Target, ribosome-binding factor A from Chloroflexota: MPSRRIERINHLLRQEIADLLTREVKDATLHSALISITDVETSSDLRSAKVYFSVYGDEEEIKAAEAHLKRASGFLHHNLKERLDLRHTPYLEFVVDRSLARGDRIMRLMRTIEEERGHQEP

Starting antibody Fv: VH: QVQLQESGPGLVKPSETLSLTCTVSGYSITRLIDYNWIRQPFGKGLEWMGYIDDDGKTSFNPSLKNRVTISRDTSKNQFSLKLSSVTAADTAVYYCARQDLRTDMEYWGQGTTVTVSS VL: DIQMTQSPSSLSASVGDRVTITCRASQDTDDELNWYQQKPGKAPKLLIYYADSLQSGVPSRFSGSGSGTDYTFTISSLQPEDIATYFCQQYFKSPYTFGGGTKLEIK

Structure prediction before any mutation:
Amino acid sequence: MPSRRIERINHLLRQEIADLLTREVKDATLHSALISITDVETSSDLRSAKVYFSVYGDEEEIKAAEAHLKRASGFLHHNLKERLDLRHTPYLEFVVDRSLARGDRIMRLMRTIEEERGHQEP
Amino acid sequence: QVQLQESGPGLVKPSETLSLTCTVSGYSITRLIDYNWIRQPFGKGLEWMGYIDDDGKTSFNPSLKNRVTISRDTSKNQFSLKLSSVTAADTAVYYCARQDLRTDMEYWGQGTTVTVSS
Amino acid sequence: DIQMTQSPSSLSASVGDRVTITCRASQDTDDELNWYQQKPGKAPKLLIYYADSLQSGVPSRFSGSGSGTDYTFTISSLQPEDIATYFCQQYFKSPYTFGGGTKLEIK
């Protein structure tokens, strides 16, 4: 288990990377793909982070998303550095998270149940 | 520059609740911050009592057996400690401390002595 | 709970001496370990964080090293103003715990 400090940083990075991908990245492939940032694992020295992502799609869509995320990594690192005041801003390695594909059916069922009952406020 | 100051009664009767407030002043960033209470009984070392974070989530030292509550008033830049059912063993210097998890900067108050006596 | 065993409990040294204090954790703390200086009647002051990183404004004669369960705090050349009690503290896992302290005196 990572320390509480690293868990807090992982959660912050997950939120900020997802926001950057939505609001600042202009890559058409990344916008058309259903990409979720599912987890972040930051090294204890804050110099590197593994960014787990999933794509709702086939292997070709996953490979395309991965390639485009790798090309965007410098832009994401730069924007994270400007947004965050961490001791070091980690360099990002994007890793496909295939566990969401196995759980995707459960998530769709849960969303359907929530829509039948009405939306919950965040 | 961030500064912390403890305030509260210096004398508390046995079985009552010890209540302290820490006021944070100066410019401060509010994300990834832990607000801690630490005490030092006379002749003993330092004991971490617990924290409340910037999301309001708390963690307490189990050695205090659910006697501790920590809360925040963000509008006043304050956080508070309550320790219930005090005994003479709770006589100590009480410190508040603010830890910035982003920069590893940490600021402590000067401490306030609380004596538990009839 | 992670136990922090600090040694020695007290230490006498001369101005200019190299001073070494050790801390052993009962389990790996992944370098999430602080060193504090406490002068009489004062709050503890953070000197070293993340095992080996110097806090802003702290003189370079102070340093930290170690990893895993074994950590070392060093004063390279002792100064008169360094009379204090020194503590380690782990912040890897709650409850956060402190070492028992080392009282440093000047001969």
């Amino acid at each position: 288990m990572p320390s509480r400090r690293i868990e807090r940083i992982n959660h912050l990075l997950r939120q900020e990377i997802a926001d950057l991908l939505t609001r600042e990245v202009k890559d058409a492939t990344l916008h058309s793909a259903l990409i979720s940032i599912t987890d972040v694992e930051t090294s204890s020295d804050l110099r590197s982070a593994k960014v787990y992502f999933s794509v709702y799609g086939d292997e070709e869509e996953i490979k395309a998303a991965e390639a485009h995320l790798k090309r965007a990594s410098g832009f994401l690192h730069h924007n994270l550095k400007e947004r965050l005041d961490l001791r070091h801003t980690p360099y990002l390695e994007f890793v496909v998270d295939r566990s969401l594909a196995r759980g995707d059916r459960i998530m769709r069922l849960m969303r359907t149940i929530e829509e039948e009952r009405g939306h919950q406020e965040p | 520059q961030v500064q912390l100051q403890e305030s509260g009664p210096g004398l508390v009767k046995p079985s009552e609740t010890l209540s302290l407030t820490c006021t944070v002043s100066g410019y401060s960033i509010t994300r990834l911050i832990d607000y801690n209470w630490i005490r030092q009984p006379f002749g003993k070392g330092l004991e971490w009592m617990g924290y409340i974070d910037d999301d309001g989530k708390t963690s307490f030292n189990p050695s205090l057996k659910n006697r501790v509550t920590i809360s925040r008033d963000t509008s006043k830049n304050q956080f508070s400690l309550k320790l219930s059912s005090v005994t003479a063993a709770d006589t100590a210097v009480y410190y508040c401390a603010r830890q910035d998890l982003r920069t590893d900067m940490e600021y402590w108050g000067q401490g306030t002595t609380v004596t538990v006596s009839s | 709970d992670i136990q922090m065993t600090q040694s020695p409990s007290s230490l006498s040294a001369s101005v200019g001496d190299r001073v070494t204090i050790t801390c052993r954790a009962s389990q790996d703390t992944d370098d999430e370990l602080n060193w504090y200086q406490q002068k009489p009647g004062k709050a503890p002051k953070l000197l070293i964080y993340y095992a080996d990183s110097l806090q802003s404004g702290v003189p370079s004669r102070f340093s930290g090293s170690g990893s895993g369960t074994d950590y070392t705090f060093t004063i390279s050349s002792l100064q008169p103003e360094d009379i204090a009690t020194y503590f380690c503290q782990q912040y890897f896992k709650s409850p956060y715990t402190f070492g028992g302290g080392t009282k440093l005196e000047i001969k």

The site is rich in arginine. It takes in the target's N-terminal Met1 to Ser3, a helical stretch bearing Arg4, Arg5, Arg8, Ile9, Leu12 and Glu16, and loops at Ser44 to Leu46 and Leu84 to Arg87. Binder residues are marked HC (heavy chain) or LC (light chain) and numbered sequentially along each chain; unmarked residues are the target's. Every structure and binding outcome here comes from computation, not experiment. Each trial alters the incumbent, the best design so far, and is compared with it.

Trial 1. HC Asp53 in CDR-H2 forms salt bridges with Arg4 and Arg8. In CDR-L2, LC Tyr50 packs against Ser44, Asp45 and Arg87 and hydrogen-bonds to the Ser44 and Asp45 backbone, while LC Ser53 grazes Arg87. What does HC D53Y + LC Y50F + LC S53T do?

Result: It ranks lower, and no reliable complex is predicted. Losing the carboxylate or the tyrosine hydroxyl could be responsible.

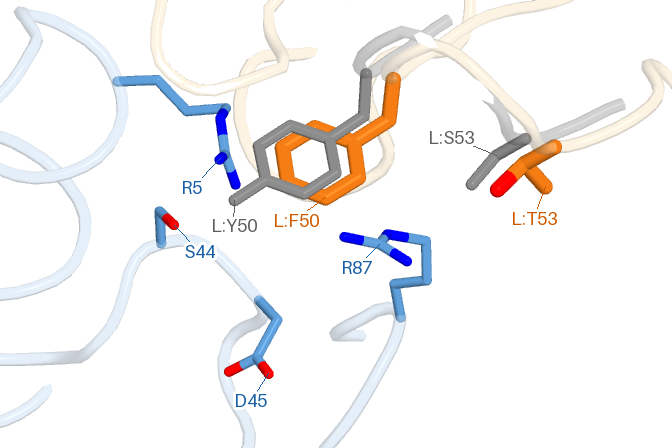
LC Y50F + LC S53T near Ser44, Asp45 and Arg87, with old side chains gray, new ones orange and target residues blue. The close-ups each come from a single predicted structure, whose polar contacts are dashed; the text goes by what most predictions agree on, which may be fewer bonds.

Trial 2. LC Tyr96 in CDR-L3 only brushes Arg4. How does LC Y96G fare?

Result: The ranking is about level, so the incumbent stays. The glycine makes no lasting contact, while LC Phe92 gains a backbone hydrogen bond with Arg4. The ring appears dispensable.

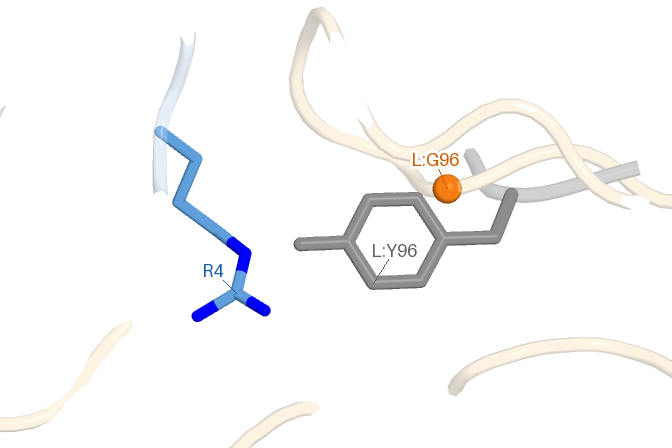
LC Y96G beside Arg4.

Trial 3. HC Asp104 in CDR-H3 pairs with Arg5 and Arg87, whereas HC Ile33 in CDR-H1 and LC Tyr96 just skim Arg8 and Arg4, respectively. What about HC I33Y + HC D104G + LC Y96G?

Result: The calculation disfavors it and cannot place the binder with confidence. LC Y96G was neutral alone, so suspicion falls on the lost charge or the added bulk at HC 33.

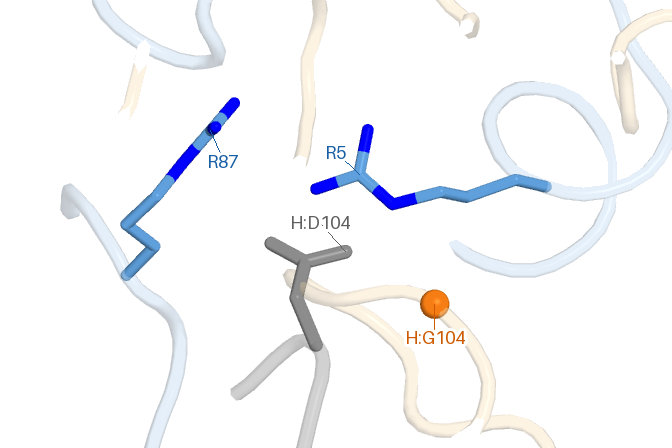
HC D104G laid onto the incumbent's pose, with Arg5 and Arg87.

Trial 4. HC Tyr51 in CDR-H2 lies against Arg4 and hydrogen-bonds to it. LC Ser53 lightly touches Arg87, as LC Tyr91 in CDR-L3 does Arg5. What follows from HC Y51A + LC S53T + LC Y91W?

Result: The combination is expected to hurt, and its pose is uncertain. Alanine cannot offer Arg4 a polar side chain, and tryptophan may crowd its surroundings, but neither swap is isolated.

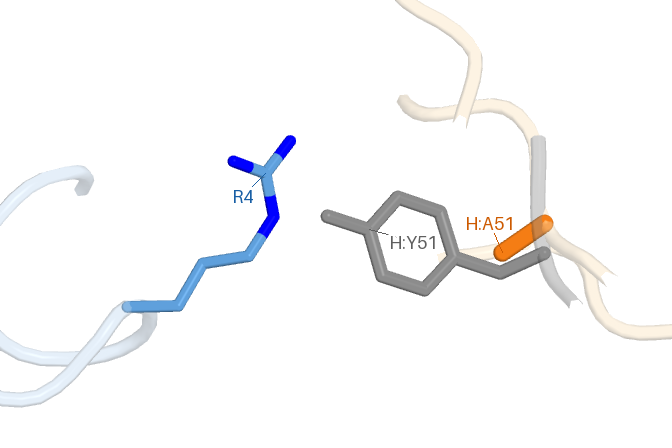
HC Y51A next to Arg4.

Trial 5. HC Asp34 in CDR-H1 is salt-bridged to Arg4 and Arg8, LC Glu32 in CDR-L1 hydrogen-bonds to Ser3, and LC Tyr50 rests on Ser44, Asp45 and Arg87. Where does HC D34W + LC E32Y + LC Y50E land?

Result: It ranks lower, without a dependable pose. Plausibly, removing acids near the arginines is costly, or the new glutamate sits badly beside Asp45.

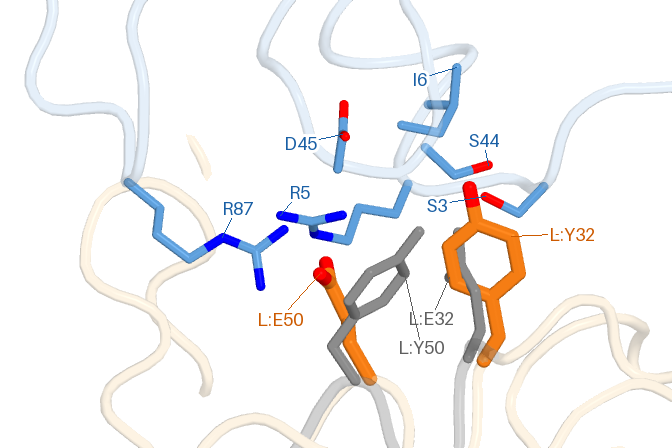
LC E32Y + LC Y50E laid onto the incumbent's pose, with Ser3, Arg5, Ser44, Asp45 and Arg87.

Trial 6. HC Arg31 in CDR-H1 forms a salt bridge with Glu16. What is the effect of HC R31W?

Result: The calculation sees little difference, and the swap is not kept. Tryptophan packs against Leu12, perhaps offsetting the lost salt bridge. HC Leu101 also loses its backbone hydrogen bond to Arg5.

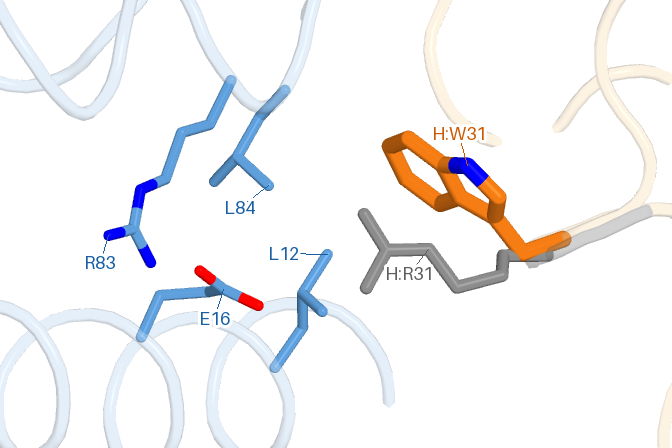
HC R31W with Leu12, Glu16, Arg83 and Leu84.

Trial 7. HC Leu101 in CDR-H3 leans on Arg8 and binds Arg5 through its backbone. HC Tyr51 hydrogen-bonds to Arg4, which LC Tyr96 grazes. How does HC Y51E + HC L101I + LC Y96L compare?

Result: It roughly ties, leaving the incumbent in place. HC Ile101 keeps the backbone bond and packs against Arg5 and Ile9. Arg4 gains a salt bridge with HC Glu51, packing from LC Leu96 and hydrogen bonds from the LC Tyr91 and Phe92 backbone, but loses its bridge to HC Asp53. The gains and losses may cancel.

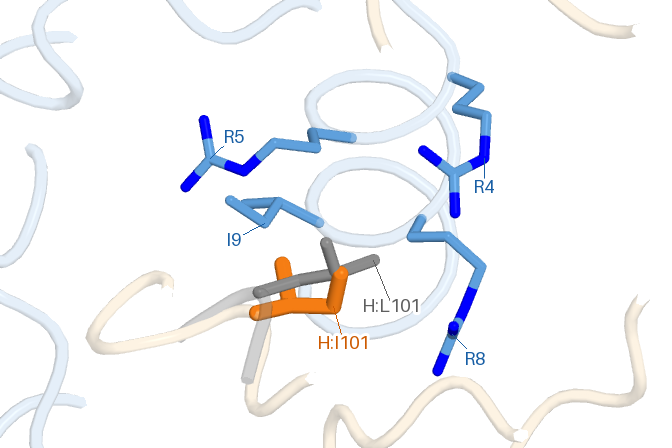
HC L101I among Arg4, Arg5, Arg8 and Ile9.

Trial 8. HC Asp53 pairs with Arg4 and Arg8, LC Asp30 in CDR-L1 hydrogen-bonds to Ser44, and LC Tyr50 covers Ser44 and Asp45. What does HC D53N + LC D30E + LC Y50W bring?

Result: These swaps are disfavored by the calculation, which finds no trustworthy arrangement. Asparagine keeps the shape but drops the charge, and the larger LC side chains may fit the loop poorly.

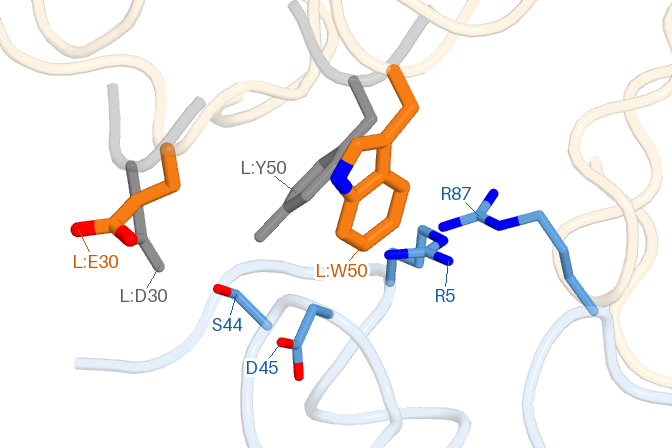
LC Y50W + LC D30E near Ser44, Asp45 and Arg87.

Trial 9. LC Lys93 in CDR-L3 has no steady contact with the target. What happens with LC K93R?

Result: It is expected to help and becomes the incumbent. The arginine hydrogen-bonds to the backbone of Met1 and Pro2. Its longer reach and broad guanidinium group probably suit the exposed carbonyls there.

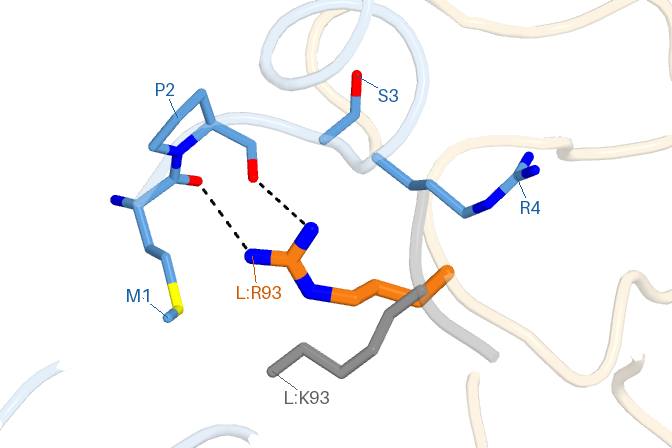
LC K93R beside Met1, Pro2, Ser3 and Arg4.

Trial 10. HC Asp34 now forms its salt bridge with Arg4 alone. How does HC D34E, one methylene longer, perform?

Result: The calculation favors it, and it is carried forward. Yet the glutamate only grazes Arg4, and HC Lys57 comes close to that same positive charge. The contacts do not explain the gain.

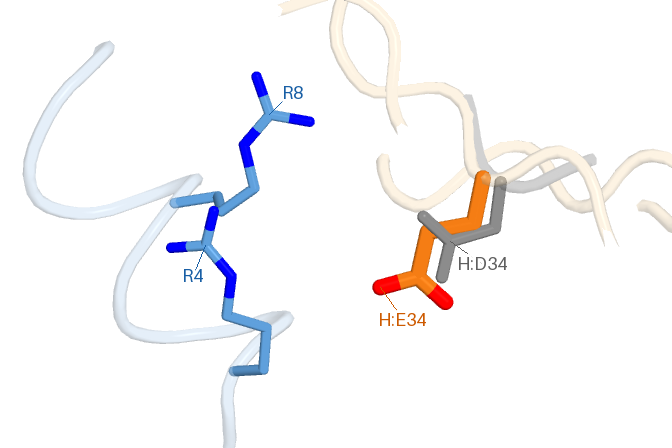
HC D34E with Arg4 and Arg8.

Trial 11. HC Thr30 in CDR-H1 makes no lasting contact, framework residue LC Tyr49 packs against Arg87, and LC Phe92 in CDR-L3 rests on Ser3. What comes of HC T30E + LC Y49L + LC F92Y?

Result: The variant ranks higher, and all three swaps join the incumbent. LC Tyr92 stays on Ser3 and adds a hydrogen bond to the Met1 backbone. LC Leu49 still packs against Arg87, and HC Glu30 has no steady partner. New hydrogen bonds also link LC Ser53 to Arg87 and the LC Asp30 backbone to Ser44. The added hydroxyl may contribute, but the credit cannot be divided.

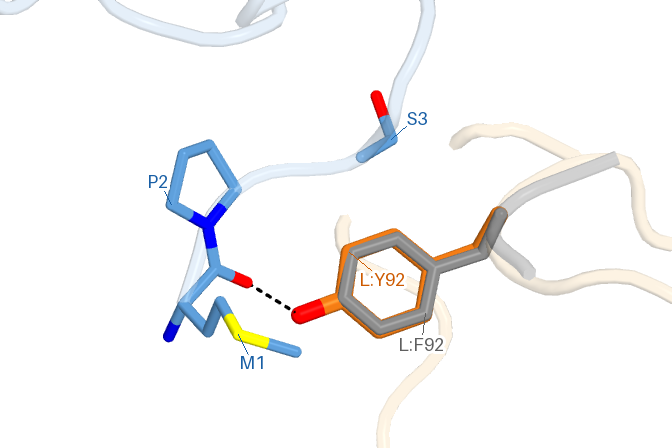
LC F92Y with Met1, Pro2 and Ser3.

Trial 12. HC Leu32 in CDR-H1 nestles against Arg8, Ile9 and Leu12, and HC Thr103 in CDR-H3 against Asp85. LC Glu32 hydrogen-bonds to Ser3 and now pairs with Arg5. What about HC L32Y + HC T103S + LC E32K?

Result: It is expected to hurt badly, and no convincing pose emerges. Lysine would face Arg5 with a like charge, and tyrosine may overfill the leucine's place.

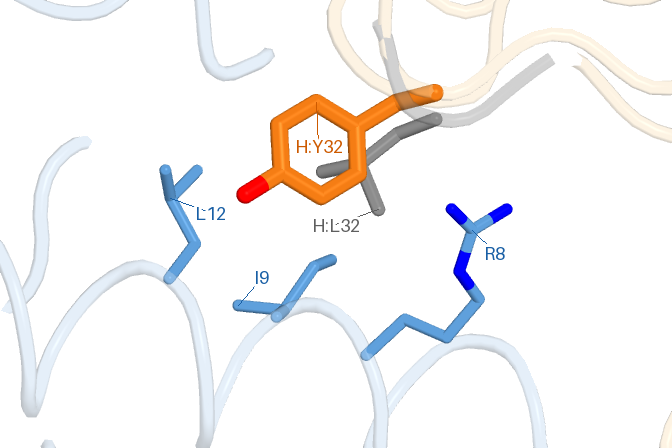
HC L32Y laid onto the incumbent's pose, with Arg8, Ile9 and Leu12.

Trial 13. HC Ile33 makes only glancing contact with Arg8. Where does its isomer rank in HC I33L?

Result: It ranks lower. Leucine touches Arg8 just as lightly, but HC Leu101 loses its backbone bond to Arg5. That loss accompanied a neutral outcome in trial 6, so it is an incomplete explanation. Isoleucine may help shape the binding loops.

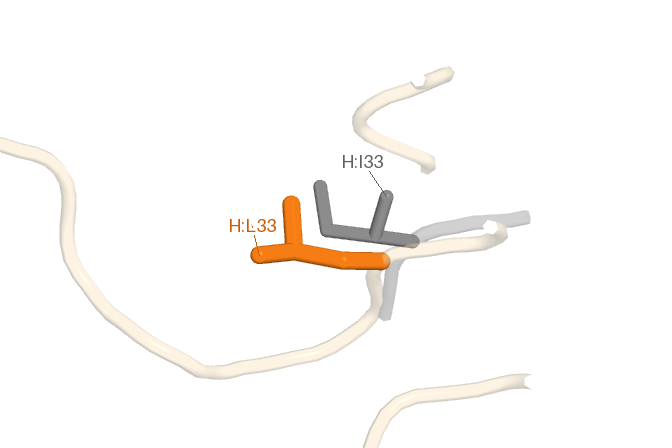
HC I33L, with no target residue close enough to draw.

Trial 14. HC Leu32 sits on Arg8, Ile9 and Leu12. HC Arg102 in CDR-H3 packs against Asp85 and Leu86 and shares a backbone hydrogen bond with Arg87, while LC Arg93 holds Met1 and Pro2. How does HC L32Q + HC R102Y + LC R93V fare?

Result: The calculation strongly disfavors it and settles on no reliable pose. Glutamine brings polarity to a greasy patch, and valine cannot make arginine's side-chain hydrogen bonds. Any of the swaps could share the blame.

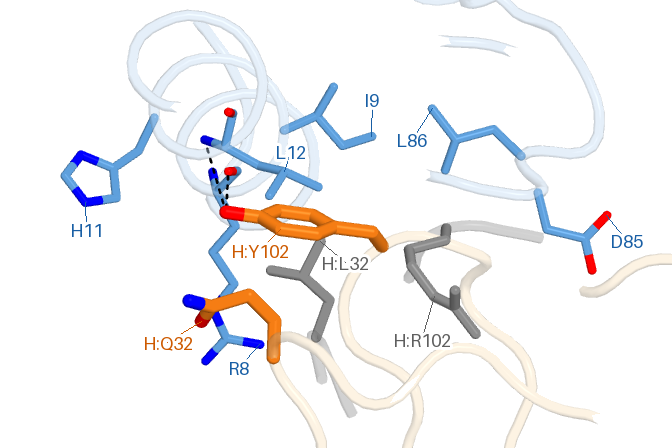
HC R102Y + HC L32Q near Arg8, Ile9, Leu12, Asp85 and Leu86.

Trial 15. HC Asp53 bridges Arg4 and Arg8, LC Tyr50 lies across Ser44, Asp45 and Arg87, and LC Tyr92 engages Met1 and Ser3. What does HC D53A + LC Y50S + LC Y92S do?

Result: This set is expected to hurt. HC Ala53 merely brushes Arg8, LC Ser92 skims Ser3 and Arg4, and LC Ser50 hydrogen-bonds to Arg87 but gives up Ser44 and Asp45. HC Asp55 picks up Arg4 and LC Tyr91 packs against Arg5, apparently too little to replace the lost rings and charge.

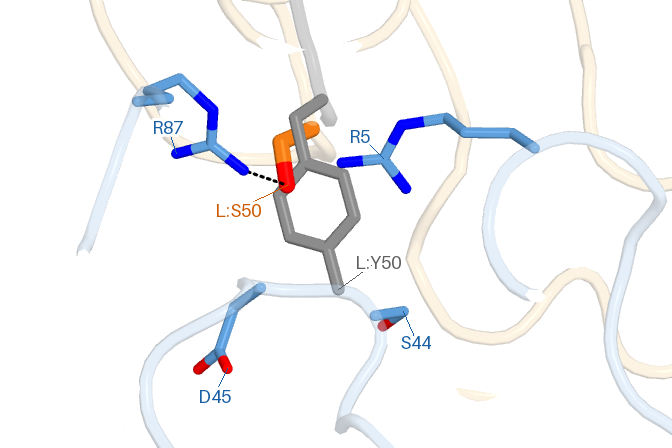
LC Y50S with Arg5, Ser44, Asp45 and Arg87.

Trial 16. LC Tyr91 has only slight contact with Arg5. What is the outcome of LC Y91V?

Result: It ranks far lower. Valine makes no steady contact, and the interface shifts. HC Ile33 gains a backbone bond to Arg8, HC Glu34 pairs with Arg4, and LC Glu32 packs against Ser3. Meanwhile HC Thr103 leaves Asp85, and the backbone bonds from HC Leu101 to Arg5 and LC Asp30 to Ser44 disappear. The tyrosine probably braces neighboring loops.

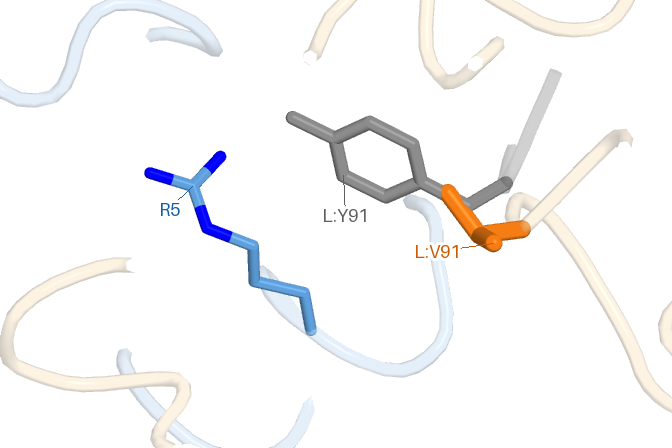
LC Y91V beside Arg5.

Trial 17. HC Leu32 packs against Arg8, Ile9 and Leu12. What does HC L32W do on its own?

Result: It is heavily disfavored by the calculation, with no credible pose. Together with the tyrosine and glutamine variants, this suggests a spot that needs a nonpolar side chain of modest size.

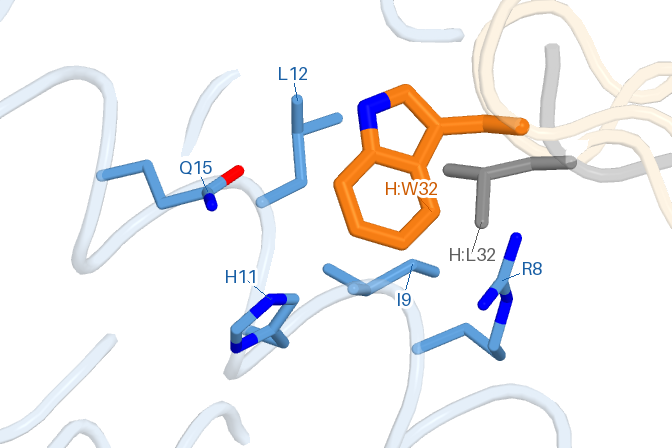
HC L32W near Arg8, Ile9, His11, Leu12 and Gln15.

The best design is the incumbent from trial 11, carrying HC T30E + HC D34E + LC Y49L + LC F92Y + LC K93R. It ranks far higher than the start, and its interface is predicted with confidence.

Final design: VH: QVQLQESGPGLVKPSETLSLTCTVSGYSIERLIEYNWIRQPFGKGLEWMGYIDDDGKTSFNPSLKNRVTISRDTSKNQFSLKLSSVTAADTAVYYCARQDLRTDMEYWGQGTTVTVSS VL: DIQMTQSPSSLSASVGDRVTITCRASQDTDDELNWYQQKPGKAPKLLILYADSLQSGVPSRFSGSGSGTDYTFTISSLQPEDIATYFCQQYYRSPYTFGGGTKLEIK

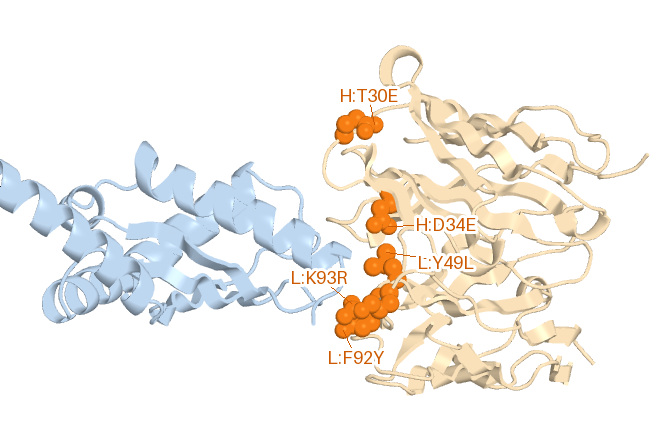
The final complex, with the target pale blue, the binder pale orange and side chains that differ from the start as orange spheres.

For this target, the predictions favor acids facing the arginines: HC Asp53, Asp54 and Asp55 around Arg4 and Arg8, HC Asp104 between Arg5 and Arg87, and LC Glu32 beside Arg5. They prefer glutamate to aspartate at HC 34, for unclear reasons. The favored design also sets HC Leu32 on the Ile9 and Leu12 patch, CDR-H3 along Asp85 to Arg87, and LC Tyr50 across Ser44 and Asp45. At the N-terminus, LC Arg93 and Tyr92 offer hydrogen-bond donors to the target's backbone. HC 31 and LC 96 appear more forgiving.

The single swaps warn against enlarging HC Leu32, shrinking LC Tyr91 or changing HC Ile33, even though the last two hardly touch the target. Removing the acids or replacing LC Tyr50 also looks unfavorable, though that evidence comes only from combined swaps.